Mutating a minibinder against a dodecin family protein

The target was a dodecin family protein from Actinomycetota, or possibly one domain of it: MTNRTYRVTEIVGTSPDGIDQAVRNGIERAGQTLRHIDWFEITQIRGQAKDGAVEHFQVGMKVGFRLEDE

The starting design was a minibinder of 90 residues: DILKFLQKVVVALLLAAGDGASLTLTKIGPNSFLFEVDKDGPLYIKIEAISDDEVKVYVSKDEDNFEDSEIVKISDAQDYFKEVFKKLSQ

Predicted complex (target, then binder):
């Protein structure tokens, strides 16, 4: 039985299309370099109104990934 | 779904505040969320989820002092926030 260790890093995902797309964009990009992403936790959301719509969503999140056993 | 809930609230707040407004979700609790909406100075809006379609809304110009609340259906939230912003701009 092996005790697991996790690393946590903070990223910002963005999208004009919504909060869920901003999260998916962030996780997809992080997954290109990180293995075993196990969770995320939203830490901040920013947005701005322009032309009667939401211009951008910016979603800050902590991403937890498991360190591999050596 | 927390992301769909947050999407609805964020859009309602930003569209109610109008062009040039910015929003930051600054504190995230288990079922409570503190928003700062800024167009002509910051306004703080605390949202507590009550059920799938209702929220408890607190509004203040002071992020540390929320006095009264209203229970609002999520489907009515944009119109409710429009009235809030209108009253506080007078």
């Amino acid at each position: 039985m092996t005790n697991r260790t996790y690393r946590v890093t903070e990223i910002v995902g963005t999208s004009p299309d919504g909060i869920d797309q901003a999260v998916r964009n962030g996780i997809e990009r992080a997954g290109q370099t990180l293995r075993h992403i196990d969770w995320f936790e939203i830490t901040q959301i920013r947005g701005q109104a322009k032309d009667g719509a939401v211009e951008h969503f910016q979603v800050g999140m902590k991403v937890g990934f498991r360190l591999e056993d050596e | 779904d927390i992301l769909k809930f947050l999407q609805k609230v964020v859009v309602a707040l930003l569209l109610a505040a109008g062009d040039g407004a910015s929003l930051t979700l600054t504190k995230i609790g288990p079922n409570s969320f503190l928003f700062e909406v800024d167009k002509d100075g910051p306004l703080y809006i605390k949202i507590e989820a009550i059920s799938d379609d209702e929220v408890k809304v607190y509004v203040s110009k002071d992020e540390d002092n929320f006095e009264d609340s209203e229970i609002v259906k999520i489907s009515d939230a944009q119109d409710y926030f429009k009235e809030v912003f209108k009253k506080l701009s007078q």

The site ran along a target strand from Ile42 to Lys50, continued around the turn at Asp51 and Gly52, and took in a nearby hydrophobic patch including Ile19, Val54 and Phe57. The binder's first strand paired with the target strand through backbone hydrogen bonds, its first helix covered the patch, and the loop between the two met the turn. All structures and effects described here were computed, and none was measured by experiment. A script chose the mutations, making each variant from the best design so far.

Variant 1. What Leu3Ile, Leu14Lys, Leu23Ile and Leu25Gln together did to predicted binding was weaken it greatly. In the binder's helix, Leu3 had rested against target Asp20, and Leu14 against target Gly47, Gln48, Ala49 and Val54. In its strand, Leu23 and Leu25 had paired with target Gly47 and Ile45. The variant could not be placed reliably on the target. A charge at position 14 and an amide at position 25 may have suited these largely nonpolar surroundings poorly, but no single mutation could be blamed.

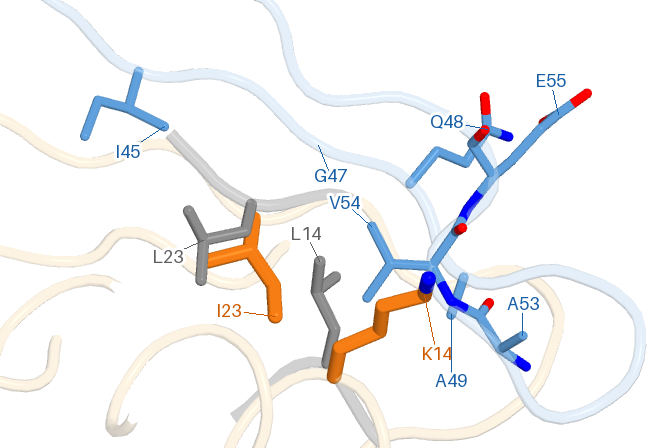
Leu14Lys and Leu23Ile are laid onto the earlier design's pose, with old side chains in gray, new ones in orange, and target residues including Ile45, Gly47, Ala49 and Val54 in blue. Each close-up shows one of several predicted models, with close polar atoms joined by dashes; the description keeps to bonds found in a majority of the models.

Variant 2. Ser22Asn was flagged for a predicted loss of affinity. Serine and asparagine alike only grazed target Gly47 and Gln48 from this position in the binder's first strand. Nearby, however, binder Ala21 lost its backbone hydrogen bond to target Ala49, and binder Asp19 no longer packed against target Asp51. Asparagine is a poor strand former and may have unsettled the pairing in this particular design.

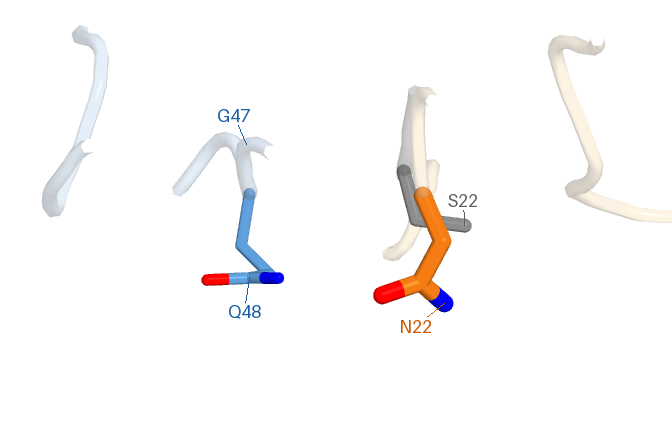
Ser22Asn is shown beside target Gly47 and Gln48.

Variant 3. Leu6Phe entered the comparison as a large predicted regression from the starting design. Leu6, in the binder's first helix, had been in faint contact with target Ile19 and Ile45, and with phenylalanine there, no dependable binding arrangement emerged. A light contact need not mean spare room, and the rigid ring may have been too bulky for the space.

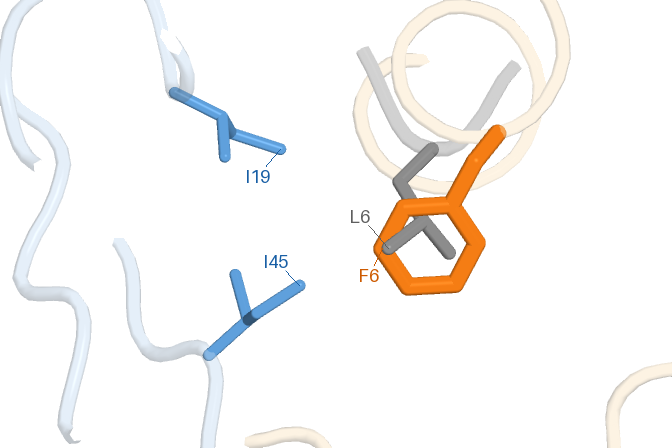
Leu6Phe is shown with target Ile19 and Ile45.

Variant 4. The combination of Leu3Asn, Gln7Leu, Val10Ile and Val11Trp seemed to hurt modelled binding badly. All lay on the helix face that met the target. Binder Leu3 had touched target Asp20, binder Gln7 had hydrogen-bonded to the backbone of target Ile19, and binder Gln7, Val10 and Val11 had gathered around target Phe57. The variant had no convincing docked position. Leucine cannot supply glutamine's side-chain hydrogen bond, and the larger replacements for the valines could have crowded the patch, although these effects were not separated.

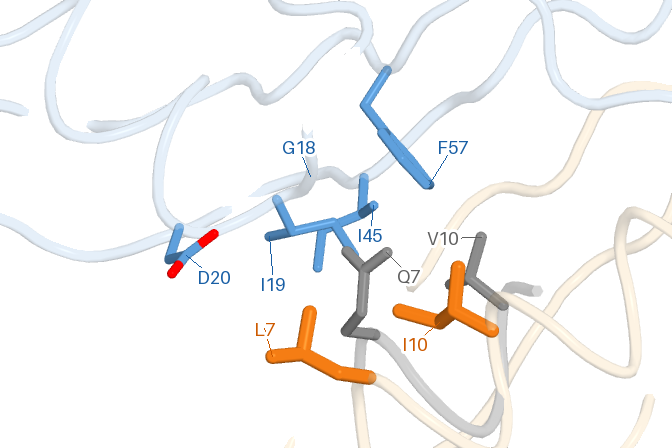
Gln7Leu and Val10Ile are shown among target residues including Ile19, Asp20, Ile45 and Phe57.

Variant 5. Once Leu6Ile, Gly20Phe, Ala21Phe and Leu23Gln were in the sequence, expected affinity was far lower. At the start of the binder's strand, Gly20 and Ala21 had made backbone hydrogen bonds with target Ala49, and Leu23 with target Gly47, while binder Leu6 had brushed target Ile19 and Ile45. The new complex was too uncertain to read contacts from. Side chains can obstruct backbone pairing, so aromatic rings in place of very small residues were one plausible cause.

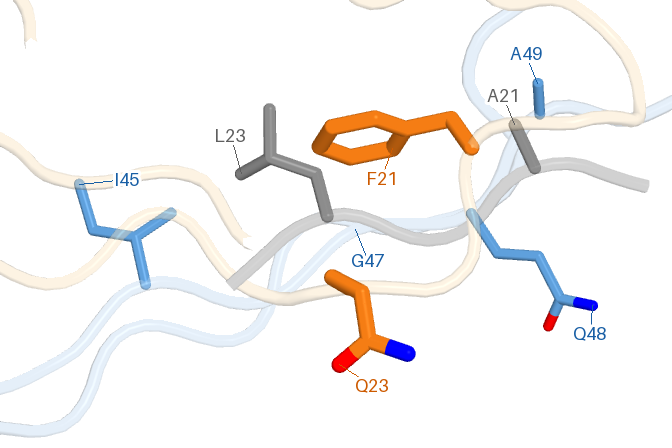
Leu23Gln and Ala21Phe are laid onto the earlier design's pose beside target Ile45, Gly47, Gln48 and Ala49.

Variant 6. Asp19Glu was likely a major setback for computed binding. Asp19, in the binder's loop, had nestled against target Lys50 and Asp51 and hydrogen-bonded to the backbone of target Asp51 and Gly52, despite the like charge on Asp51. Glutamate left the binder without a trustworthy placement. Since it keeps the charge and adds only a methylene group, the result suggested that this turn called for the shorter reach of aspartate.

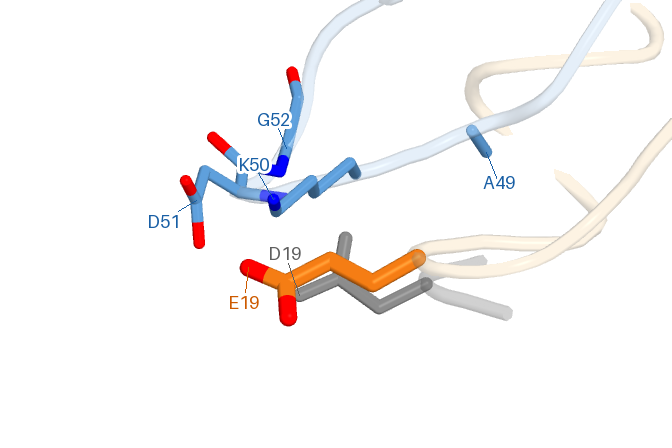
Asp19Glu is laid onto the earlier design's pose beside target Ala49, Lys50, Asp51 and Gly52.

Variant 7. What the binder mutation Ala49Arg did to predicted binding was strengthen it. This position lay in the binder's third strand and was unrelated to the target's own Ala49. Neither alanine nor arginine made a lasting contact with the target, so the contacts did not explain the gain. The variant became the best design so far, and Arg49 was carried forward.

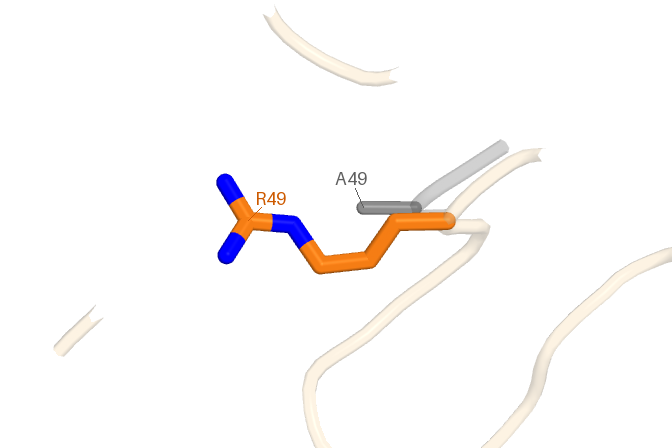
Binder Ala49Arg is shown with no target residue close enough to draw.

Variant 8. Gln7Arg drew a flag for a steep loss of predicted affinity. From the binder's helix, glutamine had both hydrogen-bonded to the backbone of target Ile19 and leaned on target Phe57. With arginine, the bound arrangement could not be predicted with confidence. Arginine also donates hydrogen bonds, but its longer, charged side chain probably could not do both jobs in the same space.

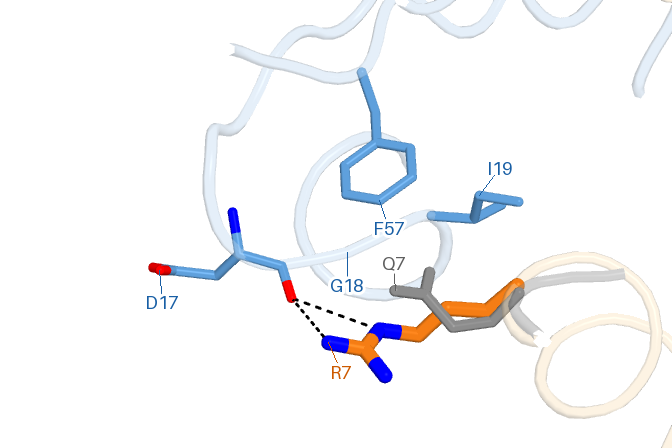
Gln7Arg is shown with target Asp17, Gly18, Ile19 and Phe57.

Variant 9. Lys4Leu, Ile28Ala, Glu67Lys and Ser89Glu together registered as a computed regression from the best design so far. Of these binder residues, only Ile28 in the first strand had steadily touched the target, at Ile42 and Thr43, and alanine gave that up. Binder Thr26 also came away from target Gln44, while binder Val10 gained contact with target Ile19. Lost packing along the strand was a reasonable explanation, but the other mutations all altered charge and could have contributed.

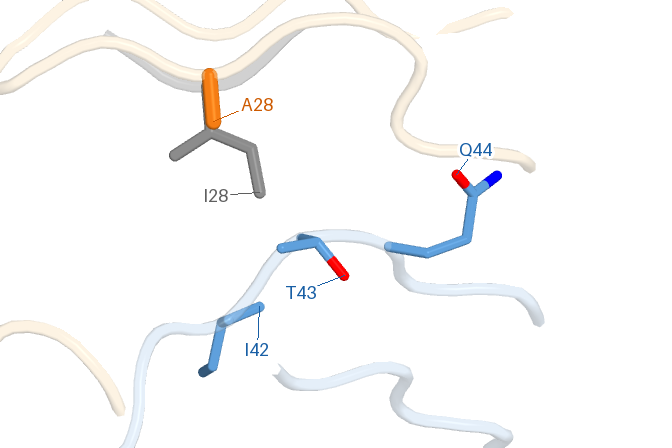
Ile28Ala is shown beside target Ile42, Thr43 and Gln44.

Variant 10. Leu6Glu appeared to do serious harm to modelled binding. In the best design so far, this helix leucine sat against target Ile45, whereas glutamate only skimmed target Ile19. Binder Leu3 picked up target Ile19 and Ile42, and binder Thr26 lost target Gln44. A carboxylate is costly to bury among isoleucines, and together with Leu6Phe the result suggested a need for a nonpolar side chain of moderate size.

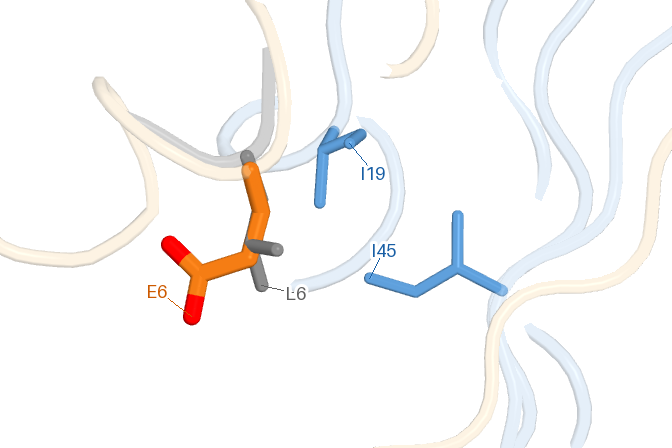
Leu6Glu is shown with target Ile19 and Ile45.

Variant 11. With Ala21Asn in the sequence, expected affinity was much lower. Alanine in the binder's strand had shared a backbone hydrogen bond with target Ala49, but asparagine scarcely reached target Gly47, Gln48 and Ala49. Target Ala49 also lost its hydrogen bond with binder Gly20 and its packing with binder Leu14, and binder Asp19 stopped packing against target Asp51. A new contact between binder Val11 and target Val54 did not compensate. The larger, polar residue seemed to pry this end of the strand loose.

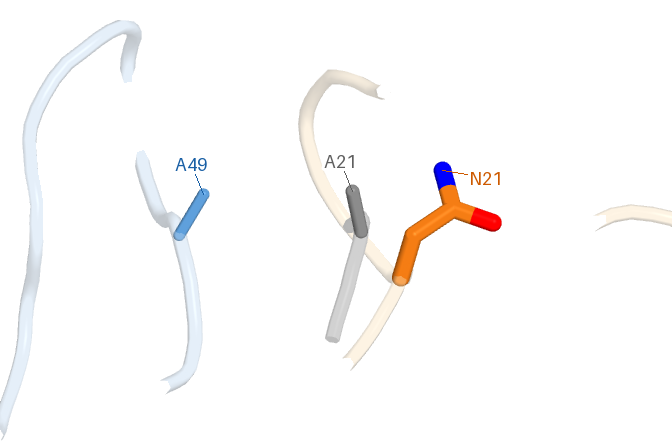
Ala21Asn is shown next to target Ala49.

Variant 12. Leu25Met was likely an improvement in predicted binding. In the binder's first strand, methionine kept leucine's backbone hydrogen bond and packing with target Ile45 and also reached target Gln44. Binder Leu3 and Leu6 gained contact with target Ile42, and binder Val10 with target Ile19, while binder Thr26 left target Gln44 and binder Ile28 left target Ile42 and Thr43. The flexible, unbranched side chain may have let the helix settle closer while keeping the position nonpolar. Met25 was carried forward alongside Arg49.

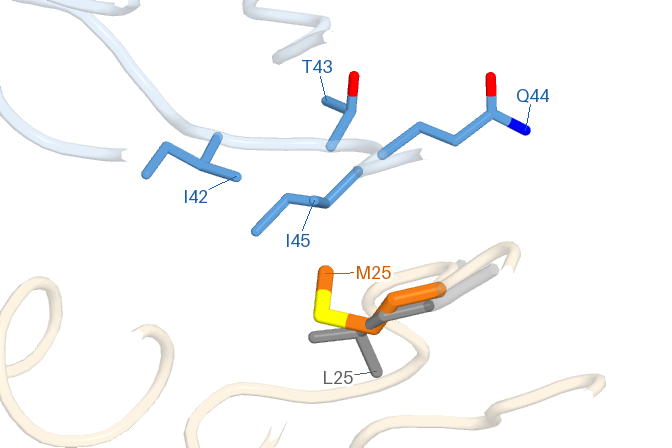
Leu25Met is shown beside target Ile42, Thr43, Gln44 and Ile45.

Variant 13. What Val9Ile, Lys27Pro, Ile50Leu and Asp53Asn did to computed binding was strengthen it. Among these binder positions, only 27, in the first strand, was in steady contact with the target. Lysine had formed a salt bridge with target Glu41 and a backbone hydrogen bond with target Thr43. Proline, lacking both a charge and a backbone NH, kept only the packing against Thr43. Binder Val11 gained target Val54, while binder Leu3 and Leu6 lost target Ile42 and binder Met25 lost target Gln44. These changes did not readily explain the gain, and no mutation could be credited alone. All four joined the best design so far.

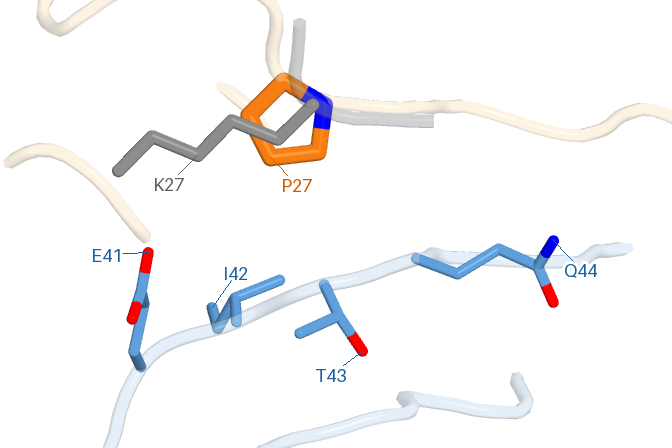
Lys27Pro is shown beside target Glu41, Ile42, Thr43 and Gln44.

Variant 14. Leu14Gly was flagged for a large drop in expected affinity. Leucine had stretched from the binder's helix across target Gly47, Gln48, Ala49 and Val54, whereas glycine hardly met Ala49 and Val54. Binder Val10 and Val11 both lost target Phe57, and Val10 replaced Val11 against target Val54. New contacts from binder Leu15 to target Gly52 and binder Ser22 to target Gln48 were not enough. Removing the side chain probably left a cavity, and glycine may also have weakened the helix.

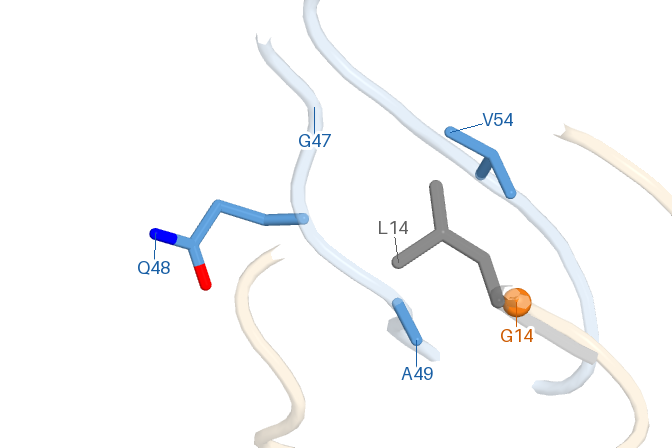
Leu14Gly is shown with target Gly47, Gln48, Ala49 and Val54.

Variant 15. Asp64Asn came out with essentially no predicted change from the best design so far. Neither residue held a contact with the target from this binder loop, which was consistent with the charge mattering little there. The mutation was not kept.

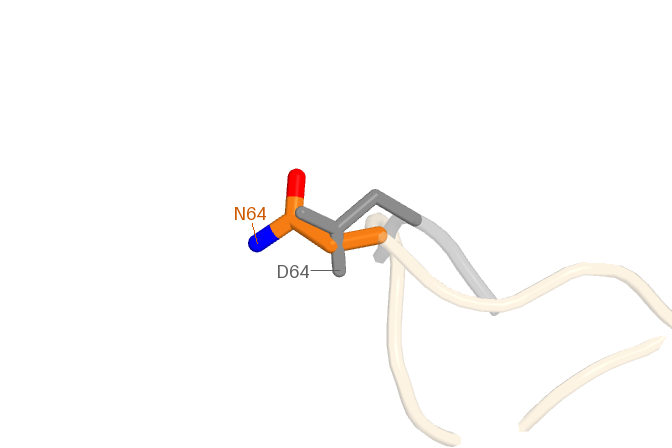
Asp64Asn is shown with no target residue near enough to draw.

Variant 16. Ser22Asn, tried again on the updated design, seemed not to matter for modelled binding. Both side chains again made only glancing contact with target Gly47 and Gln48, but this time no neighboring contacts were lost. The cost in variant 2 therefore may have depended on the rest of the binder. Serine stayed.

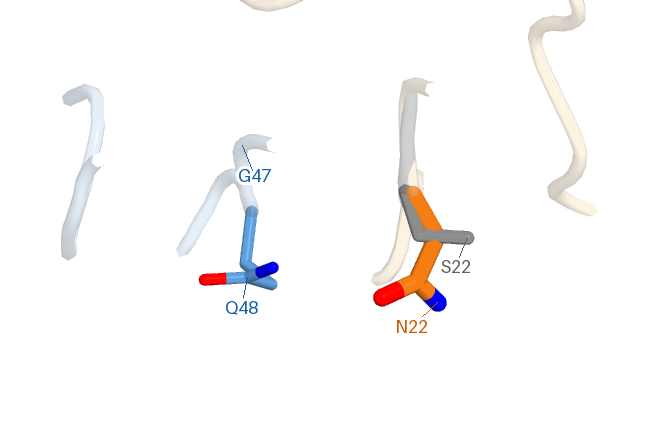
Ser22Asn is shown with target Gly47 and Gln48.

Variant 17. Once Ser75Glu was in the sequence, predicted affinity was about the same. The position lay in the binder's second helix and had no persistent contact with the target before or after, so the added charge presumably had little to act on. This mutation was also left behind.

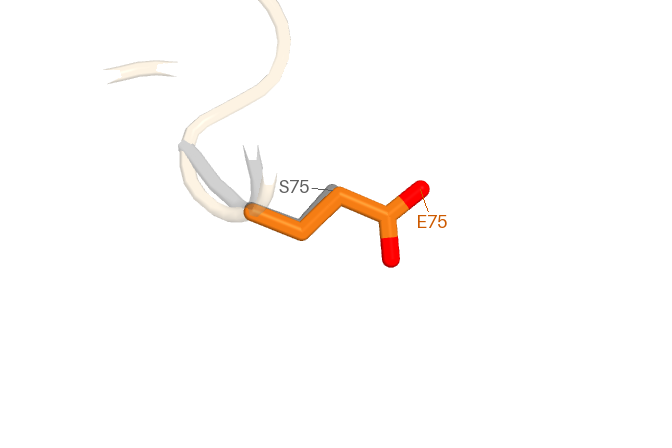
Ser75Glu is shown with no target residue within drawing distance.

Variant 18. Leu23Phe was likely a severe setback for computed binding. Phenylalanine preserved the binder strand's backbone hydrogen bond with target Gly47 and added packing against target Ile45, Arg46 and Gly47. Binder Leu15 and Ser22 also gained contact with target Gly52 and Gln48, respectively. However, binder Leu6 lost target Ile45, and binder Val11 lost target Val54 and Phe57. The ring may have won its local contacts by wedging the helix off the hydrophobic patch, and it was not retained.

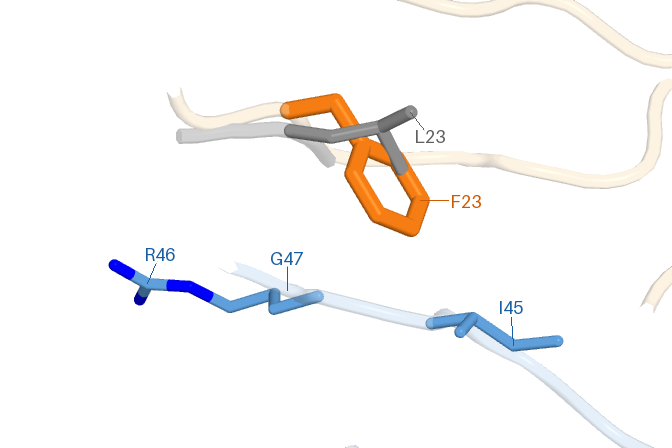
Leu23Phe is shown beside target Ile45, Arg46 and Gly47.

The best design overall was variant 13, which carried Val9Ile, Leu25Met, Lys27Pro, Ala49Arg, Ile50Leu and Asp53Asn. It was predicted to bind far better than the starting design, and its interface was modelled with confidence.

Its sequence was: DILKFLQKIVVALLLAAGDGASLTMTPIGPNSFLFEVDKDGPLYIKIERLSDNEVKVYVSKDEDNFEDSEIVKISDAQDYFKEVFKKLSQ

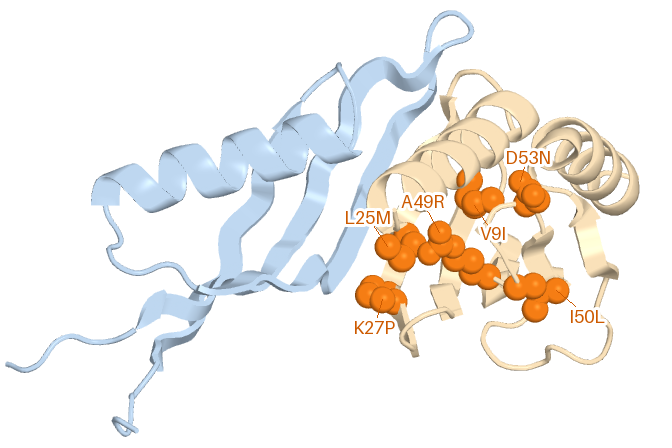
The whole final complex is shown with the target in pale blue, the binder in pale orange, and side chains that differ from the start as orange spheres.

Against this target, the predictions favored a binder strand whose backbone paired with target Ile45, Gly47 and Ala49. That strand did best with small residues at binder positions 20 and 21, leucine at 23, and methionine in preference to leucine at 25. In the final model, binder Thr24 also hydrogen-bonded to target Arg46, and binder Pro27 rested on target Thr43, although neither was tested alone.

Beside the strand, the predictions favored a helix with aliphatic side chains of moderate size: binder Leu6 against target Ile45, binder Val10 and Val11 around target Phe57, and binder Leu14 over target Ala49 and Val54. They also favored polar side chains with the reach to hydrogen-bond to the target's backbone, namely binder Gln7 at target Ile19 and binder Asp19 at target Asp51 and Gly52.

The changes to avoid, according to the predictions, were phenylalanine at binder position 6 or 23, glutamate at 6 or 19, arginine at 7, glycine at 14 and asparagine at 21. Mutations away from the interface could be neutral or helpful in ways the contacts did not reveal. Within it, the predictions favored keeping both helix and strand seated over adding contacts at any one residue.